The target was a HIT domain-containing protein from Candidatus Nealsonbacteria. Its binding site spanned helix, strand and loop, and mixed charged side chains with nonpolar ones.

Target sequence: MKKGFVNLKNARRGEYSKVIEEIQKTGKCPFCKENFKYHKKPIYKRRGSWLLTNNSWPYKNSETHLIILGEEHKENFSEITSKDLEAIRFLANWAIKKFKIKGGAVATRFGDTNYTGASVSHIHFHIISPQKKRSVNFPIG

Starting antibody Fv: VH: QVQLQESGPGLVAPSQSLSITCTVSGFSLKYSIINWVRQPPGKGLEWLGMITSDGKTYYNSALKSRLSISKDNSKSQVFLKMNSLHTDDTARYYCAREFAYIWAYWGQGTTLTVSS VL: DIVLTQSPASLSASVGETVTITCRASGNVDYALAWYQQKQGKSPQLLVYSIINLEDGVPSRFSGSGSGTQYSLKINSLQPEDFGSYYCQHSSPSSTTFGGGTKLEIK

All structures and binding outcomes were predicted by computation, and none came from an assay. Numbering is sequential along each chain. Binder residues carry the prefix VH or VL, and unprefixed residues belong to the target. Each trial was compared with the parent sequence, the best design up to that point.

Trial 1 combined VH S32Y and VH I33E in CDR-H1, where the serine grazed K33 and the isoleucine rested against it. The variant was predicted to be a worse binder. The tyrosine hydrogen-bonded to E71 and E72, and the glutamate met K33 without forming a salt bridge. Packing was lost elsewhere, including between VH R97 and E71, so the larger ring may have crowded its neighbours.

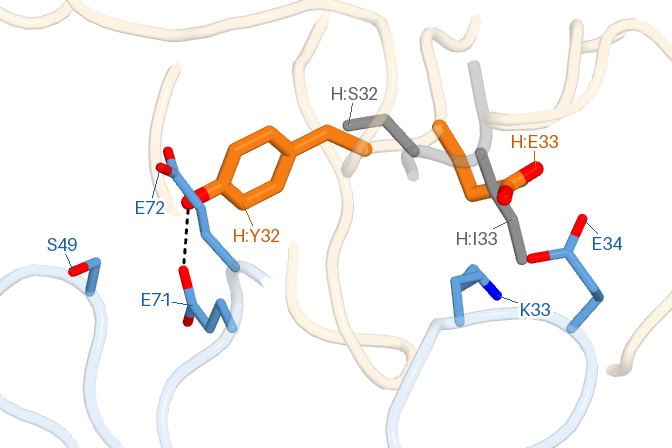
VH S32Y and VH I33E with K33, E71 and E72, showing old side chains in gray, new ones in orange and target residues in blue. Here and below, any dashes link polar atoms that lie close in one sampled model; some don't hold up in repeat predictions, and the text doesn't count them.

Trial 2 introduced VH F27E and VH A104D at positions that had only brushed E72 and R46, respectively. Following these mutations, the modelled complex was less stable. VH E27 formed a salt bridge with K33, as did VH D104 with R46. However, the new glutamate lay close to E71, and that repulsion may have outweighed the gains.

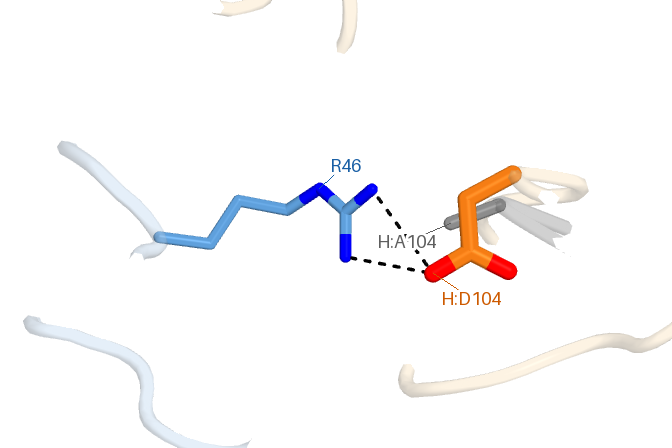
VH A104D beside R46.

Trial 3 paired VH F27L, near E72, with VH I102V in CDR-H3, where the isoleucine contacted I43 and R46. The mutations left predicted affinity about the same, and the parent sequence was kept. The leucine settled against E72, while the shorter valine lost I43 and scarcely reached R46, so gain and loss may have cancelled.

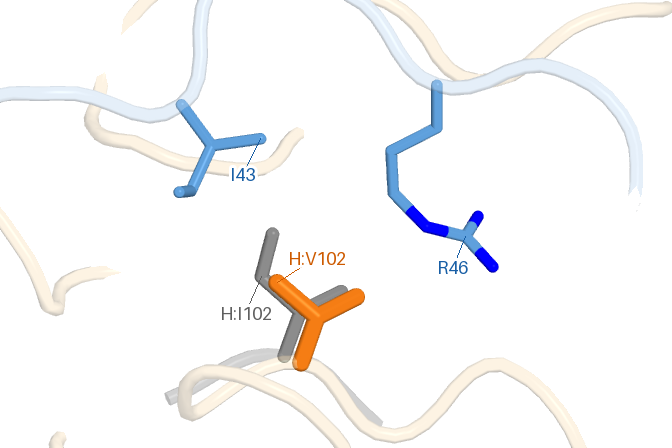
VH I102V with I43 and R46.

Trial 4 made VH Y31H and VH S32R, replacing a tyrosine that lay against H73 and the serine near K33. For this variant, the computed strength of binding shrank. The arginine formed a salt bridge with E71, but the histidine had no lasting target contact. The added charge pair apparently could not offset the lost aromatic packing or the extra bulk.

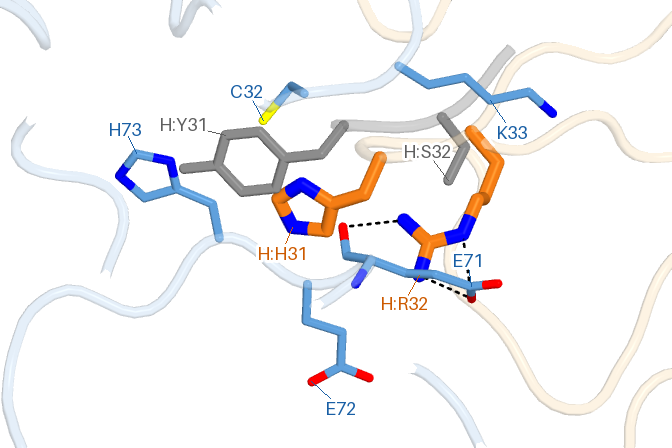
VH Y31H and VH S32R with K33, E71 and H73.

Trial 5 tested VH F27K and VH S28R. The phenylalanine had lightly touched E72, to which the serine's backbone was hydrogen-bonded. The change was predicted to be neutral and was not retained. The backbone bond survived, and the lysine and arginine formed salt bridges with E71 and E72, respectively. These may only have repaid the cost of stripping water from the charges.

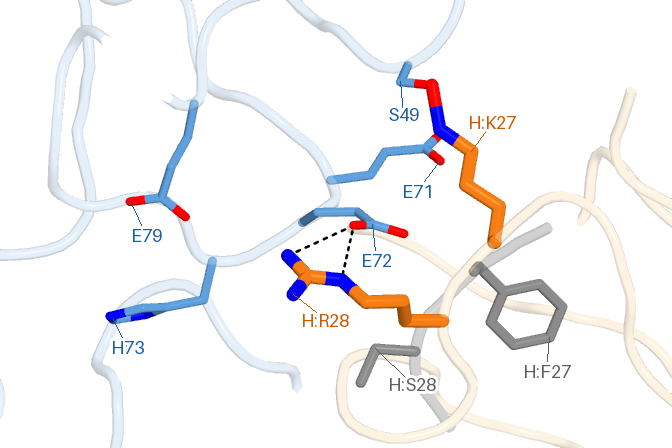
VH F27K and VH S28R with S49, E71 and E72.

Trial 6 combined VH R97K and VL N53S. The arginine had formed salt bridges with E71 and E72, while the asparagine bonded to the I43 backbone and touched Y44. The modelled complex became more stable, and this variant became the parent sequence. The lysine kept the E71 bridge, the serine hydrogen-bonded to the backbones of I43 and Y44, and VH S32 gained a bond to E71. The smaller side chains may have allowed a closer polar fit, although their contributions were not separated.

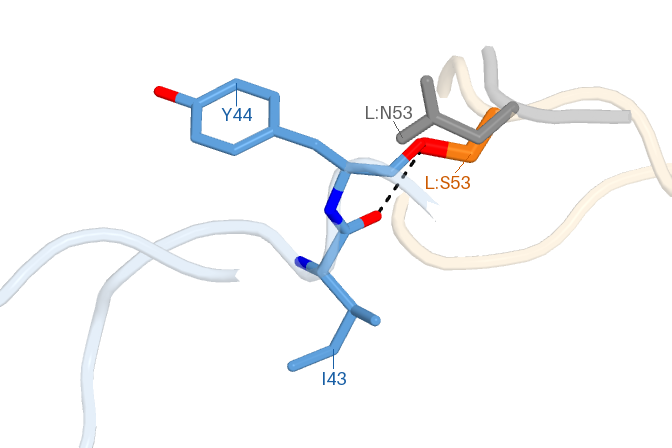
VL N53S with I43 and Y44.

Trial 7 made VH K97R and VH F99E in CDR-H3. The lysine had paired with E71, and the phenylalanine had covered a patch including S49, W50, L51 and G70. The mutations compromised predicted affinity. The arginine preserved the E71 bridge, whereas the glutamate paired with R46 but left most of the patch and sat near E71. Lost nonpolar contact and charge repulsion were the likely costs.

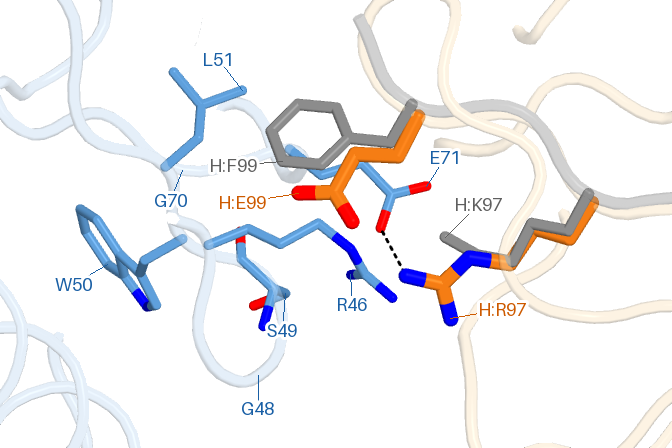
VH F99E and VH K97R with R46, W50, L51 and E71.

Trial 8 introduced VH Y101E and VL Y31I. The VH tyrosine had touched F36 and bonded to the K37 backbone, and the VL tyrosine had lain along K40, K41 and P42. The expected strength of binding fell. The glutamate found no stable partner and the isoleucine lost K40, suggesting that broad rings suited these surfaces better.

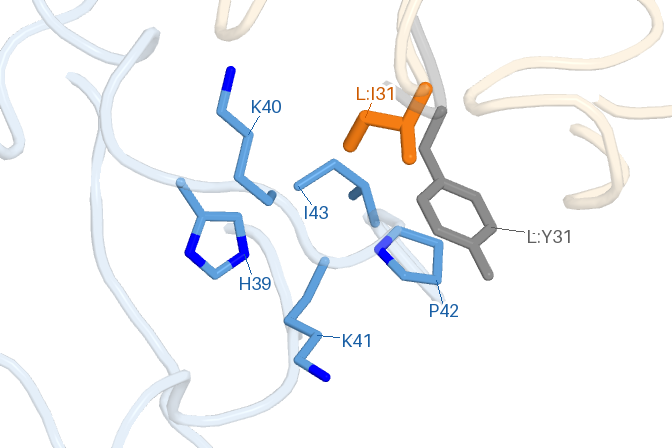
VL Y31I with K40, K41 and P42.

Trial 9 paired VH I102A with VL Y31L, altering the isoleucine on I43 and R46 and the tyrosine on the K40–P42 loop. The prediction was for a worse binder. The alanine lost I43, the leucine lost K40, and VH A100 came away from F36. Both replacements were probably too short to cover the original surfaces.

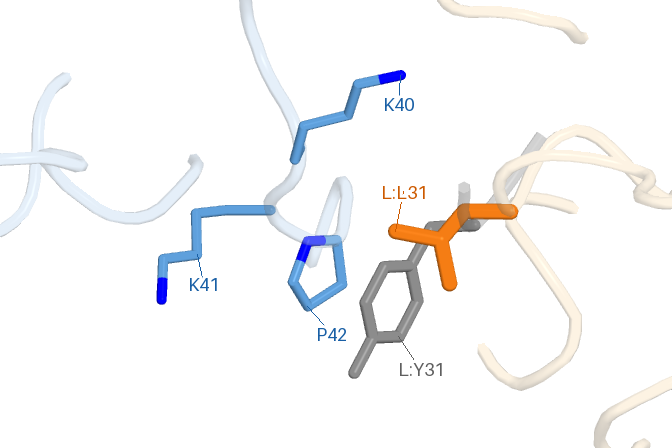
VL Y31L with K40, K41 and P42.

Trial 10 tested VH D54H and VH K56T in CDR-H2. The aspartate had formed a salt bridge with K28 while lying near E34, and the lysine had no persistent contact. Following the mutations, the complex was computed to be more stable, and both were carried forward. The histidine packed against F5, K28 and C32, and the threonine hydrogen-bonded to K28. These contacts, with less repulsion from E34, plausibly outweighed the lost bridge.

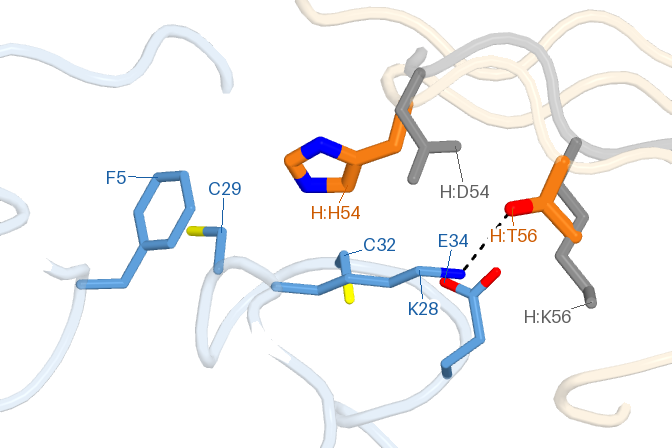
VH D54H and VH K56T with F5, K28, C32 and E34.

Trial 11 made VH S32R and VH H54R, replacing the serine bonded to E71 and the histidine on F5, K28 and C32. The mutations lowered predicted affinity. VH R32 paired with E71, but VH R54 kept only K28. VH T56 also lost its bond to K28 and VH Y31 left H73, suggesting that the long side chains disturbed both loops.

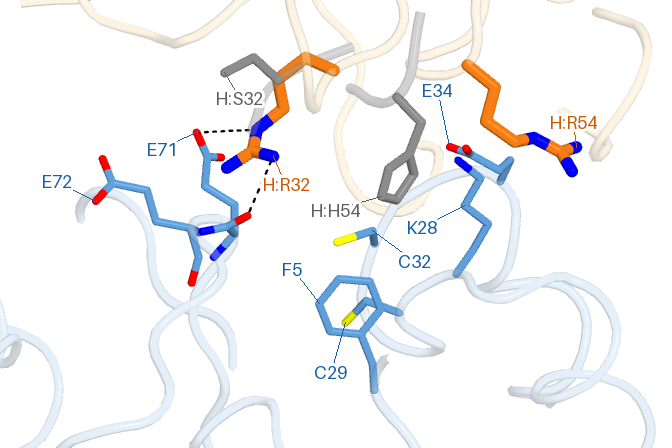
VH H54R and VH S32R with F5, K28, C32 and E71.

Trial 12 combined VH I33V and VH A100L, at positions touching K33 and F36, respectively. For this variant, the predicted strength of binding grew, and it became the parent sequence. The valine retained K33, and the leucine reached L51 as well as F36. VH T52 gained a hydrogen bond to E34, although VH Y101 released F36 and K37. Fuller hydrophobic packing was a plausible cause, but neither mutation was tested alone.

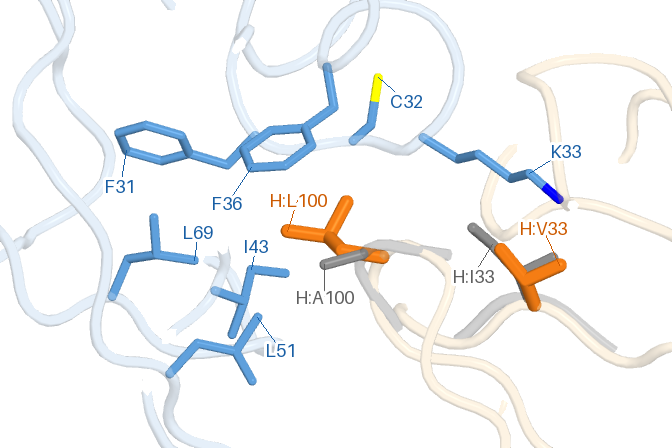
VH A100L and VH I33V with K33, F36 and L51.

Trial 13 introduced VH K97R, at the lysine paired with E71, and VL Y49K, at a framework tyrosine that contacted I43 and K45 and bonded to the R46 backbone. The variant was expected to be a worse binder. The arginine kept E71 and added a bond to S49, but the new lysine touched only K45. VL S53 lost its bond to Y44 and VL D56 its bridge to R47, so the hold on this strand probably loosened.

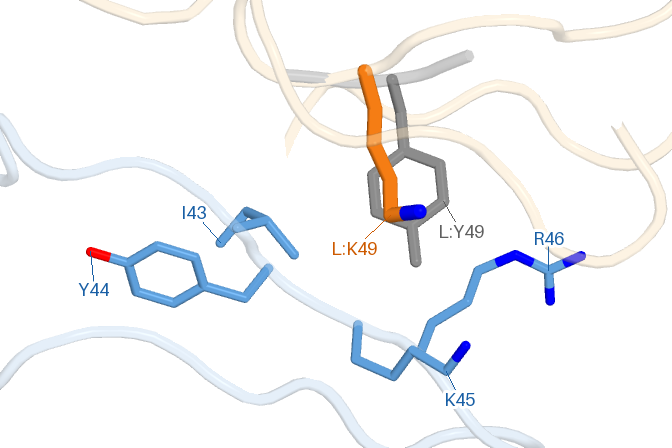
VL Y49K with I43, Y44, K45 and R46.

Trial 14 tested VH F99W and VH L100A. The phenylalanine had covered S49–L51 and L69–E71, and the leucine had touched F36 and L51. The resulting modelled complex was less stable. Tryptophan reached the same residues as phenylalanine, while alanine lost L51. This was consistent with a useful role for the leucine, although a poor fit of the larger ring could not be excluded.

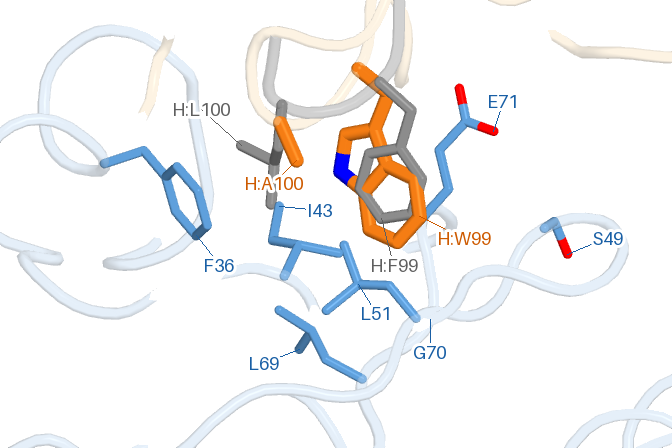
VH F99W and VH L100A with F36, L51, L69 and E71.

Trial 15 paired VH H54D, at the histidine then touching K28 and C32, with VH A104T, at the alanine that skimmed R46. The mutations spared predicted affinity without improving it and were not adopted. The aspartate restored the K28 salt bridge, and the threonine hydrogen-bonded to R46. Losses at C32, K33 and E34 may have balanced these gains.

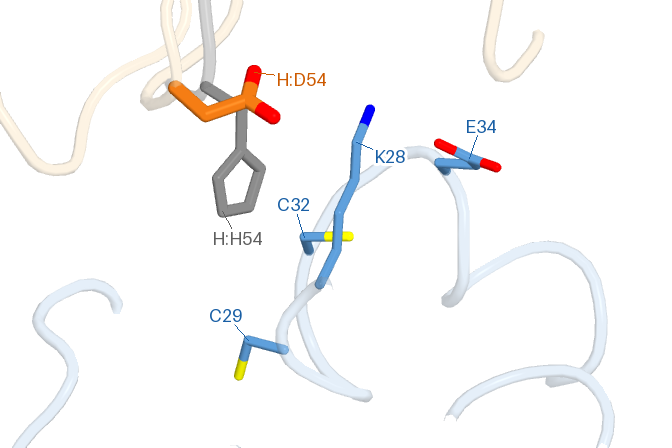
VH H54D with K28, C32 and E34.

Trial 16 made VH Y31R and VL Y31R, replacing tyrosines that lay along E71–H73 and K40–P42, respectively. The computed strength of binding declined. The VH arginine kept only E72, without a salt bridge, and the VL arginine lost K40. Flexible, charged side chains appeared to cover these loops less well than rings.

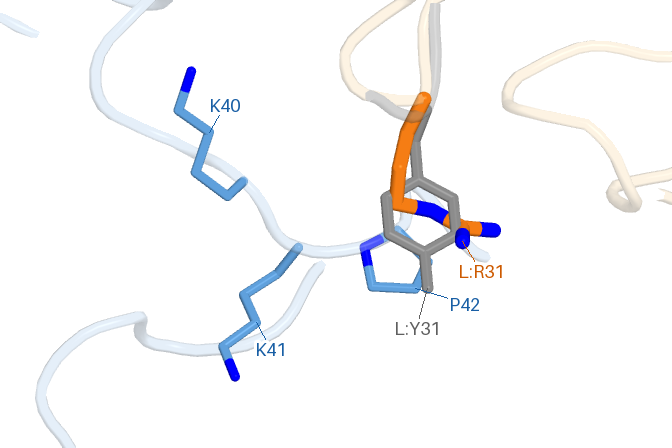
VL Y31R with K40, K41 and P42.

The best design came from trial 12 and was predicted to bind far better than the starting Fv, with a confidently modelled interface. It carried VH I33V, VH D54H, VH K56T, VH R97K, VH A100L and VL N53S.

Final sequence: VH: QVQLQESGPGLVAPSQSLSITCTVSGFSLKYSVINWVRQPPGKGLEWLGMITSHGTTYYNSALKSRLSISKDNSKSQVFLKMNSLHTDDTARYYCAKEFLYIWAYWGQGTTLTVSS VL: DIVLTQSPASLSASVGETVTITCRASGNVDYALAWYQQKQGKSPQLLVYSIISLEDGVPSRFSGSGSGTQYSLKINSLQPEDFGSYYCQHSSPSSTTFGGGTKLEIK

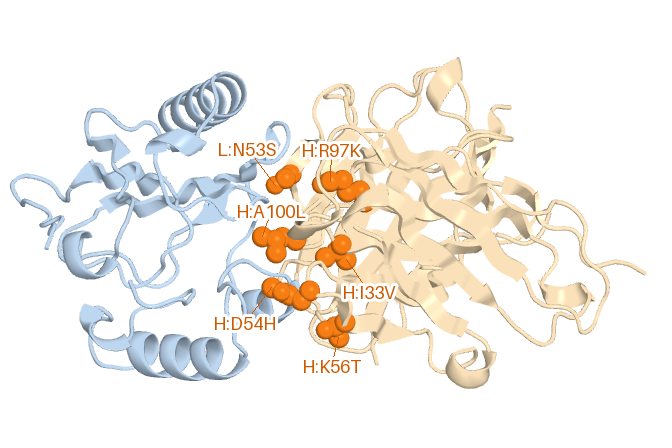
The final complex, with the target in pale blue, the binder in pale orange and side chains that differ from the start as orange spheres.

Because mutations came in pairs, preferences at single positions remained inferences. The predictions favored a hydrophobic centre, with VH F99 and VH L100 covering the surface around F36, L51 and L69, and VH I102 against I43. Around it, they favored tyrosines at VH 31, VL 31 and VL 49. Small polar residues suited VH 32, VH 56 and VL 53, where they bonded to E71, K28 and the I43–Y44 backbone, respectively. Valine served at VH 33 and histidine at VH 54, though aspartate at the latter was tolerated alongside VH A104T. The favored charge pairs included VH K97 with E71, VH E98 with K33, and VL E55 and VL D56 with the basic K45–R47 stretch.

The predictions disfavored bulky residues at VH 32, acidic residues near E71, and charged or aliphatic replacements for the interface's aromatic rings. Extra salt bridges brought no net predicted gain, and designs that traded packing for them generally fared worse.